Biochemist: The target is a DUF2493 domain-containing protein from Pseudomonadota, and the stretch modelled may be only one domain of it: MQRRDDAPAPIAPLLPTEAQQRAARLAGGHVVIVTGGRDYQDRERVFAALDKAHARKRITLLVHGCCLDKKTGEMIGADRWAHEWAEARGVKPEPHPANWELWGKSAGPMRNSQMARAGAHGCIAFPGGSGTANMIRNAEHHNIPVWRPFG
The binder is a nanobody, numbered sequentially along the chain, and the first template is: QVQLQESGGGLVQPGGSLRLSCAASGFISINPIMGWFRQAPGKEREFVAASDSTGTVTNYADSVKGRFTISTDNAKNTVYLQMNSLNSGDTAVYYCAAEETILLPRGGVKQILYWGQGTQVTVSS

Here is the predicted structure of the unmutated complex.
């Protein structure tokens, strides 16, 4: 019986796991998810709530679902106002569009699951429908505190 | 380099079952969405099933609903397709797909779609 003489190859550095990426993200600042209705039109209330949260603890990354109008392709609803707030206040936005064409009806819920699993310190939820409720459930499942400033 | 490796295809009698597996190798940022598509000869590729990385959110094509079940092992970046009550209309090459979401340094995301090489499923009457 003959054994191979194999010198071990150098092990390439391991890239971070999902859990390590989440931990680094949470250690690197204050990450906040925004959710709310695609028809939520009260920009002033979104700005006021985010300003209040930002004053209490500086938000460094503002995460949202990048809800797009099917006809125009433009960002709409609470996601739009949160994105505009981030730009106006010099906070880094992180939009997460759903790929409805590829994945179908569940693309939104799958994107919401991705957002929660990526990690956040908090979630601010504005009034909305079933998509908003789904995002809230995902945040709660991952022990992300949810604040509903307007119920 | 991300690669998707399908396995579990083969020849099966009508009414039979097969379980397909798709393992991702390489690095996938932010828990990918994974799923299955299929293409029969002379037909366009069609959606079969998709899942988030936890297996909690799923979607199925109407033609397979109730017969096929998608599941995941997120610790291994692997997605499975349990195919029951197979019929001749299920004969196709089955492709695994994954969508990786990459966080950009200035904010935003980039989404990259990966495809496997395919595995043949043949339901022989």
């Amino acid at each position: 019986m003959q054994r191979r003489d194999d010198a071990p190859a150098p092990i390439a550095p391991l890239l971070p796991t999902e859990a390590q990426q989440r931990a680094a993200r949470l250690a690197g600042g204050h990450v906040v998810i925004v959710t709310g209705g695609r028809d939520y039109q009260d920009r002033e209330r979104v700005f006021a709530a985010l300003d209040k949260a930002h004053a209490r603890k500086r938000i460094t990354l503002l995460v949202h679902g990048c809800c797009l109008d099917k006809k125009t392709g433009e960002m709409i609803g609470a996601d739009r106002w949160a994105h505009e707030w981030a730009e106006a206040r010099g906070v880094k936005p992180e939009p997460h569009p759903a790929n409805w064409e590829l994945w179908g009806k569940s693309a939104g819920p799958m994107r919401n699951s991705q957002m929660a699993r990526a990690g956040a310190h908090g979630c601010i939820a504005f009034p909305g429908g079933s998509g908003t409720a789904n995002m809230i459930r995902n945040a709660e499942h991952h022990n992300i505190p949810v604040w509903r400033p307007f119920g | 380099q991300v690669q998707l490796q399908e396995s579990g295809g083969g020849l099966v009698q009508p009414g039979g079952s097969l379980r397909l597996s798709c393992a991702a190798s390489g690095f996938i940022s932010i828990n990918p969405i994974m799923g299955w598509f299929r293409q029969a000869p002379g037909k366009e590729r069609e959606f079969v099933a998709a899942s988030d990385s936890t297996g909690t959110v799923t979607n199925y094509a109407d033609s397979v609903k109730g017969r096929f079940t998608i599941s995941t092992d997120n610790a291994k970046n692997t997605v499975y397709l349990q195919m029951n009550s197979l019929n001749s209309g299920d004969t196709a090459v089955y492709y695994c797909a994954a969508e990786e979401t990459i966080l950009l340094p200035r904010g935003g995301v980039k989404q990259i779609l990966y495809w496997g090489q395919g595995t043949q499923v043949t339901v022989s009457s």
Which part of the target does it sit on?

Structural biologist: Mostly a helical face. One target helix supplies Leu102, Trp103, Ser106, Met110, Ser113, Gln114 and Arg117, with Pro109 among them, and Glu18 lies nearby on another helix. A strand and loop region adds Lys92, His96, Pro97 and Asn99. So the site mixes a greasy centre around Trp103 and Met110 with charged and polar surroundings. In the starting model, the binder's CDR1 and CDR2 cover much of the helix, while CDR3 reaches from Trp103 to the strand and loop. All of this, structures and binding outcomes alike, is computed and has not been measured.

Biochemist: Start in CDR1 with Ile33→Trp, a branched aliphatic side chain exchanged for a large aromatic one. How does it fare?

Structural biologist: It is a much poorer predicted binder, so the template stays as it is. In the template, the binder's Ile33 packs against the target's Trp103, Met110 and Gln114. With Trp33 the model settles on no reliable placement, so there are no new contacts to interpret. A plausible reason is size: the indole is far bulkier than the side chain it replaces.

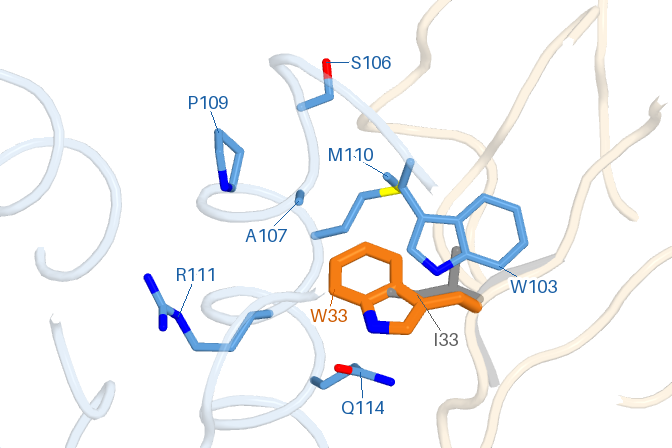
Ile33→Trp laid onto the earlier design's pose, with the old side chain gray, the new one orange and target residues including Trp103, Met110 and Gln114 blue. Dashes in these pictures mark polar contacts in a single prediction; some don't hold up in repeat predictions, and the text doesn't count them.

Biochemist: And Ile33→Leu at the same position, which keeps the residue aliphatic and changes only where it branches?

Structural biologist: The modelled interface deteriorates, though less severely than with tryptophan, and Ile33 is kept. Leu33 packs on the same three target residues, Trp103, Met110 and Gln114, so the contacts don't explain the loss. The different branching may fit this spot less well, but that is only an inference.

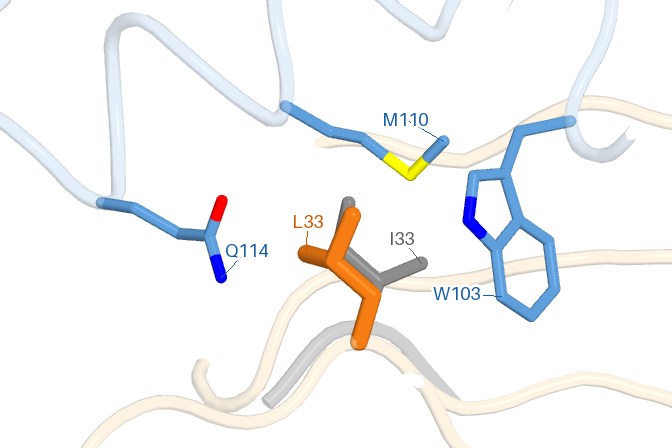
Ile33→Leu beside the target's Trp103, Met110 and Gln114.

Biochemist: Move to CDR2. Asp52→His replaces an acidic side chain with an imidazole. What happens?

Structural biologist: Predicted binding weakens greatly, and the template is unchanged. Asp52 packs on the target's Met110 and hydrogen-bonds to Ser113. His52 makes only slight contact with Met110, Ser113, Gln114 and Arg117. Its neighbour Ser53 also loses a hydrogen bond to Arg117, while Ile30 gains packing on Gln21. Losing a negative charge close to the target's Arg117 probably hurts.

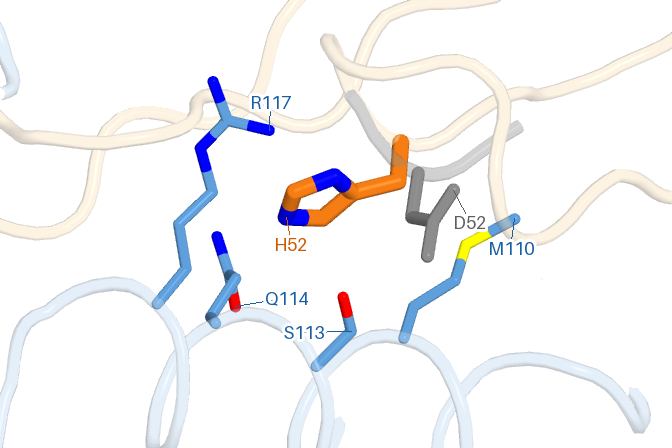
Asp52→His near the target's Met110, Ser113, Gln114 and Arg117.

Biochemist: Next is a pair, Gly35→Leu + Ala97→Ile. The first is in CDR1, the second in CDR3, and both add aliphatic bulk. Does the template change?

Structural biologist: No, the pair is predicted to bind far more weakly. Gly35 and Ala97 each touch the target's Trp103 only lightly, and with both replaced the model finds no dependable pose. Added bulk at tight positions is a reasonable suspicion, but the two changes came together, so neither can be blamed alone.

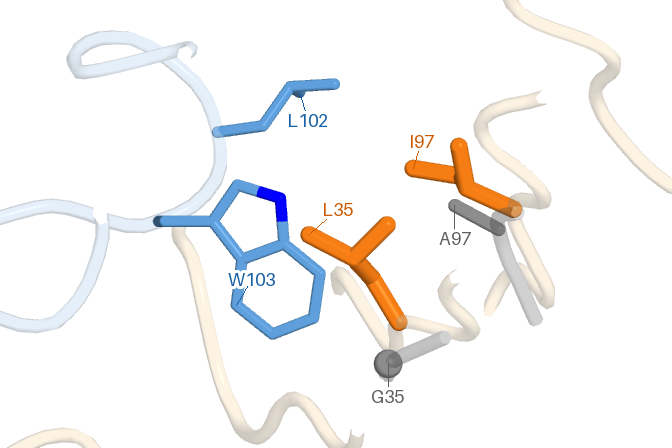
Gly35→Leu + Ala97→Ile near the target's Leu102 and Trp103.

Biochemist: Further along CDR3, what about Arg106→Asn, a long positive side chain for a short neutral one?

Structural biologist: Predicted binding is essentially unchanged, and the template is kept. Arg106 only grazes the target's Lys92; Asn106 grazes Lys92 and Pro93. An arginine beside a lysine has no attraction of charge to lose, which may be why removing it costs so little.

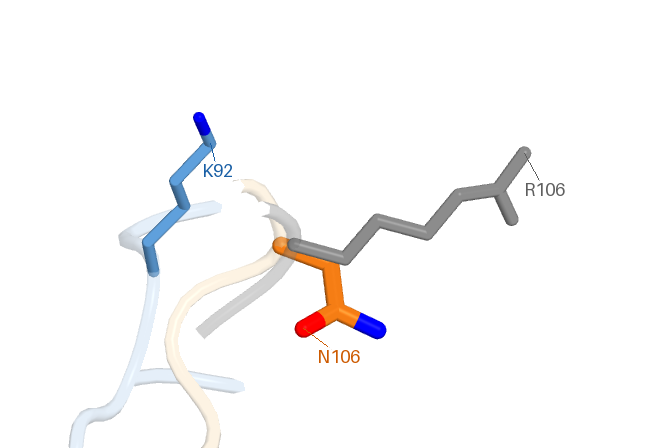
Arg106→Asn beside the target's Lys92.

Biochemist: Also in CDR3, Leu103→Phe trades an aliphatic side chain for an aromatic one. Better or worse?

Structural biologist: Neither, to any meaningful degree, so Leu103 remains in the template. Leu103 lightly touches the target's Arg25, Glu94 and His96, whereas Phe103 packs more fully on Glu94 and His96. Ile30 also gains packing on Gln21. The larger ring finds more surface, yet much of it is polar or charged, which may limit the benefit.

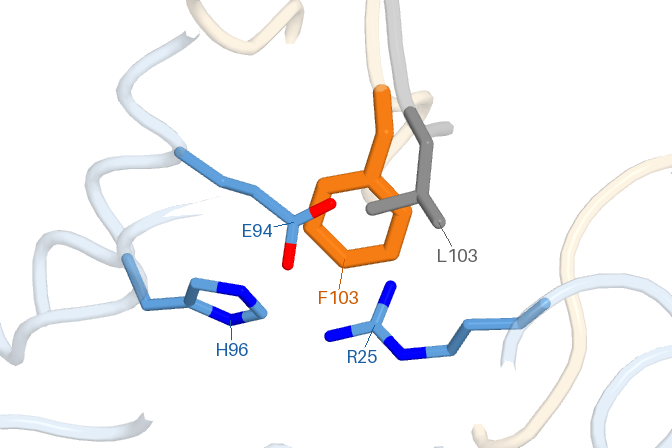
Leu103→Phe near the target's Arg25, Glu94 and His96.

Biochemist: Another pair: Ile30→Ser + Val57→Ile. CDR1 gets a small polar residue and CDR2 a slightly larger aliphatic one. What is the verdict?

Structural biologist: The modelled interface improves, and both changes go into the template. Ile30 had packed on the target's Ala118, while Ser30 holds no steady contact. Ile57 keeps the packing of Val57 on Pro109 and Met110. Elsewhere, Asp52 loses its hydrogen bond to Ser113 and Thr54 its packing on Arg117. The contact list therefore doesn't account for the gain. Extra aliphatic surface at position 57 could contribute, but the pair doesn't show which change matters.

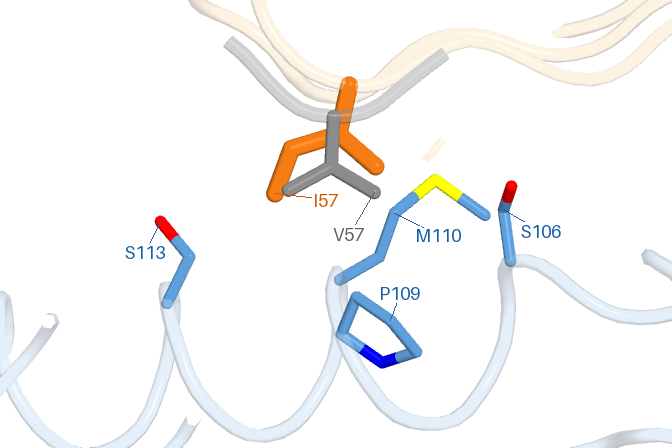
Val57→Ile, one of the two changes in this round, near the target's Ser106, Pro109, Met110 and Ser113.

Biochemist: On that updated template, Pro32→Tyr in CDR1 swaps a rigid ring for a phenol. How does it compare?

Structural biologist: It is a better predicted binder and becomes the template. The direct contact hardly changes, since Pro32 and Tyr32 both just brush the target's Gln114. Around it, Thr54 packs on Arg117, Asn59 on Lys105 and Leu103 on Ala118. Against that, Asn31 loses a backbone hydrogen bond to Gln114 and packing on Arg117, and Gly108 loses a backbone bond to Pro93. Removing proline's constraint may let the loop settle differently, though the contacts don't prove it.

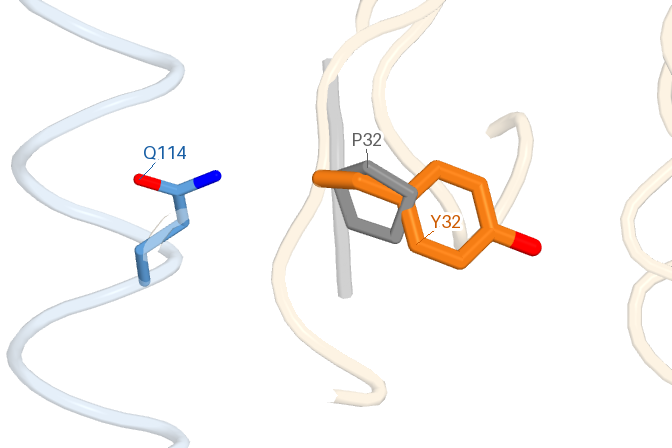
Pro32→Tyr near the target's Gln114.

Biochemist: Staying in CDR1, Ile28→Thr replaces a greasy side chain with a smaller, more polar one. Any effect?

Structural biologist: Almost none is predicted, and the template keeps Ile28. That isoleucine packs on the target's Leu15; Thr28 instead lightly touches Gln21, and Asn59 loses its packing on Lys105. The hydrophobic contact with Leu15 seems to contribute little overall.

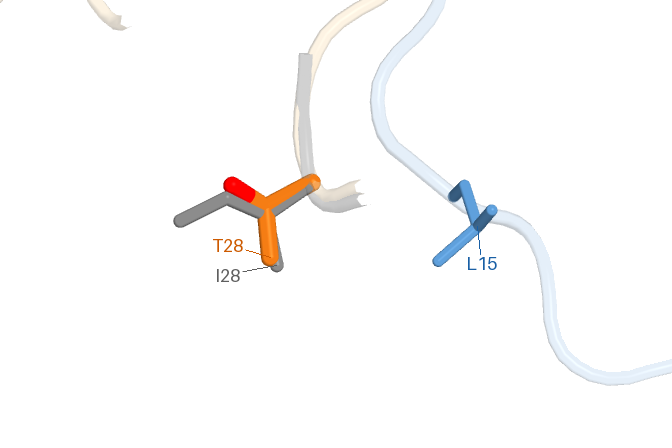
Ile28→Thr near the target's Leu15.

Biochemist: Now Asn31→Leu, again in CDR1: a polar amide gives way to an aliphatic side chain. Does that suit the site?

Structural biologist: Yes, it is predicted to bind more tightly, and Leu31 enters the template. In the current template, Asn31 packs on the target's Gln114 and hydrogen-bonds to Arg117. Leu31 gives up that bond but packs on both residues. Next to it, Ser30 now packs on and hydrogen-bonds to Glu18, and its backbone hydrogen-bonds to Arg117. The hydrophobic packing, together with the neighbour's new polar contacts, probably outweighs the lost bond.

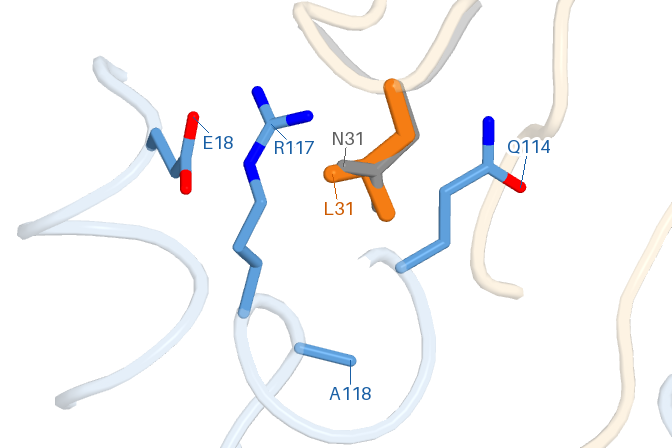
Asn31→Leu near the target's Glu18, Gln114, Arg117 and Ala118.

Biochemist: At the start of CDR1, Phe27→Pro removes an aromatic ring and introduces a rigid residue. What follows?

Structural biologist: A large predicted loss of binding, so Phe27 stays. It touches the target's Leu15 only lightly, and Pro27 has no steady contact at all. More is lost nearby: Ile28 no longer packs on Leu15, and Ser30 loses its side-chain contacts with Glu18. Tyr32 does gain packing on Gln114. Proline's rigidity may disturb the loop, which would fit a loss larger than Phe27's own contact suggests.

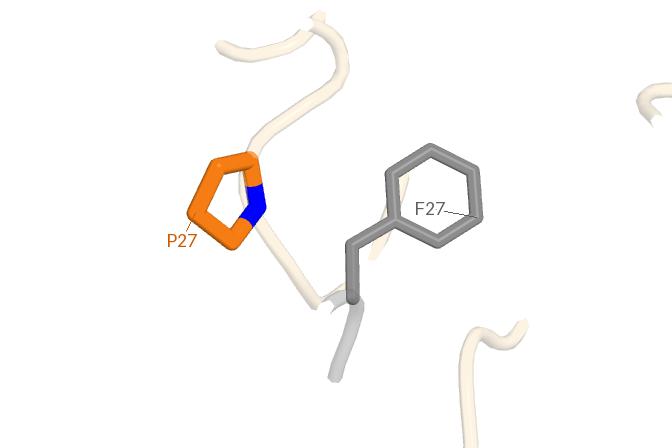
Phe27→Pro, with the old binder laid onto the new pose and no target residue close enough to be drawn.

Biochemist: Asp52→His returns on this newer template, now joined by Thr58→Ser. Both are in CDR2. How does the pair do?

Structural biologist: The modelled interface deteriorates plainly, and neither change is adopted. Oddly, His52 makes more contact than Asp52, which only grazes the target's Met110, Ser113 and Arg117. The histidine packs on those three and Gln114, and hydrogen-bonds to Arg117 and to the backbone of Met110. Ser58 preserves Thr58's backbone hydrogen bond to Ser106, while Ile28 loses its packing on Leu15. The contacts don't explain the result. Loss of the acidic charge near Arg117 remains a possible reason, as in the earlier round, but Thr58→Ser may contribute.

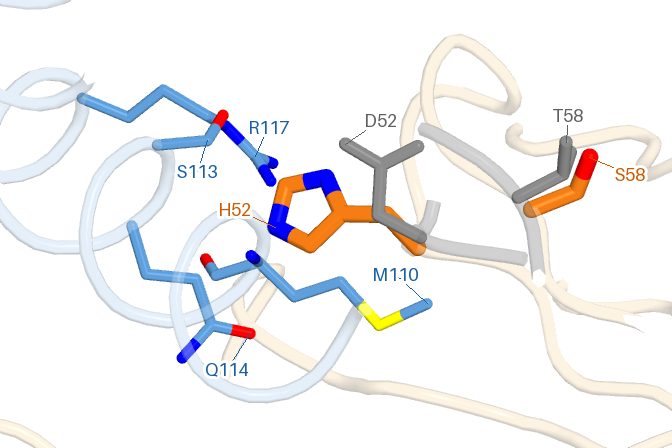
Asp52→His + Thr58→Ser near the target's Met110, Ser113, Gln114 and Arg117.

Biochemist: What of Ile28→Val + Leu113→Phe, a slight trimming in CDR1 with a larger aromatic residue in CDR3?

Structural biologist: The predicted binding holds level, and the template is not replaced. Ile28 packs on the target's Leu15, but Val28 only skims Leu15 and Gln21. Leu113 packs on Leu102, and Phe113 adds Asn99 to that. A little contact lost to the smaller residue and a little gained by the larger one may roughly cancel, though the pair can't show this.

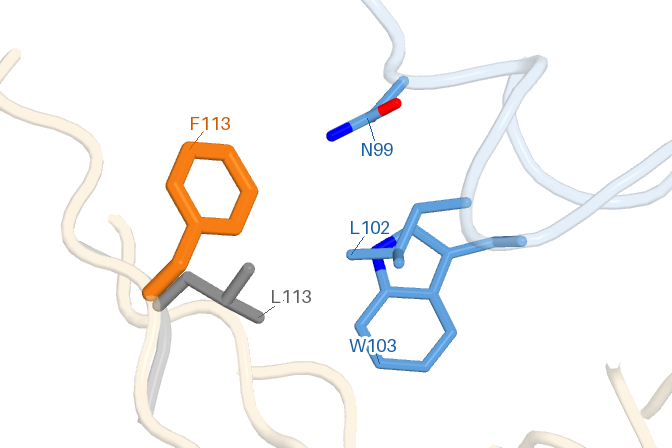
Leu113→Phe, one of the two changes in this round, near the target's Asn99, Leu102 and Trp103.

Biochemist: Ala98→Pro, in CDR3, puts a rigid residue in place of a small flexible one. What is the result?

Structural biologist: A far poorer predicted binder, and Ala98 is retained. It has only a light contact with the target's Trp103, which Pro98 doesn't keep up. Ser30 also loses packing on Glu18, and Gln111 on Pro97. Since so little direct contact is at stake, proline's restriction of the CDR3 backbone is a likelier cause than the missing touch.

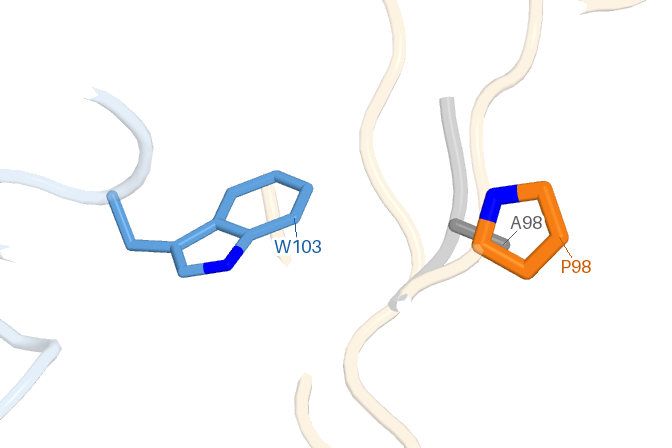
Ala98→Pro near the target's Trp103.

Biochemist: Consider Gly35→Trp + Gly107→Asn, which gives side chains to two glycines, one in CDR1 and one in CDR3. Can the interface take them?

Structural biologist: Not according to the model: the predicted binding falls sharply, and the template stands. Gly35 lightly touches the target's Trp103, and Gly107 lightly touches Leu61, Lys92 and Glu94. With both replaced, no trustworthy pose emerges. Crowding is plausible, especially from the large tryptophan, but the changes aren't separated.

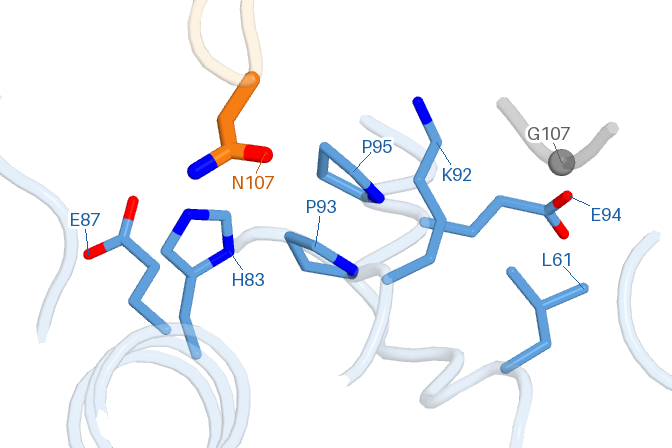
Gly107→Asn, one of the two changes in this round, laid onto the earlier design's pose near target residues including Leu61, Lys92 and Glu94.

Biochemist: And Thr54→Met in CDR2, a longer and less polar side chain?

Structural biologist: It makes no real difference to predicted binding, so Thr54 is kept. Both Thr54 and Met54 pack on the target's Arg117. The added length seems to bring no net advantage.

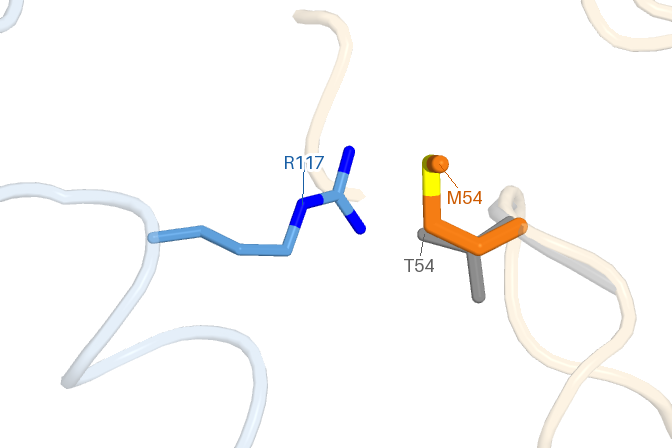
Thr54→Met beside the target's Arg117.

Biochemist: Which design is the overall best, then?

Structural biologist: The template carrying Ile30→Ser, Val57→Ile, Pro32→Tyr and Asn31→Leu. It is a far better predicted binder than the starting design, and its modelled interface is well defined. Its sequence is: QVQLQESGGGLVQPGGSLRLSCAASGFISSLYIMGWFRQAPGKEREFVAASDSTGTITNYADSVKGRFTISTDNAKNTVYLQMNSLNSGDTAVYYCAAEETILLPRGGVKQILYWGQGTQVTVSS

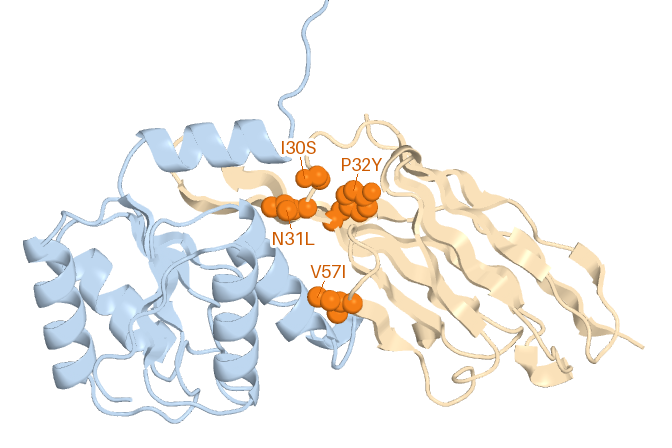
The whole final complex, with the target pale blue, the binder pale orange and the side chains that differ from the start shown as orange spheres.

Biochemist: What does this target want from a binder?

Structural biologist: The predictions favor a snug aliphatic centre with polar contacts around it. Isoleucine at 33 suits Trp103 and Met110 better than leucine or tryptophan. Isoleucine at 57 packs on Pro109 and Met110, though its benefit can't be separated from that of Ser30. At 31, leucine against Gln114 and Arg117 is favored over asparagine. Tyrosine at 32 is favored over proline, for reasons the contacts leave open.

Keep the acid at 52: histidine does worse both times, although Thr58→Ser accompanies it once. Avoid proline at 27 and 98. Keep 35 small as a precaution, since both bulky replacements fail, but always with a partner change. Positions 97 and 107 carry the same doubt.

Positions 28, 54, 103 and 106 tolerate the changes tried, as 113 seems to, so they offer little predicted gain so far. Finally, Glu99 hydrogen-bonds to Asn99 and Trp103, while the side chains of Asn59 and Gln111 reach the backbones of Trp103 and Pro97. No round changes these three, so their value is inferred from contacts alone, but polar side chains able to make those bonds are worth preserving.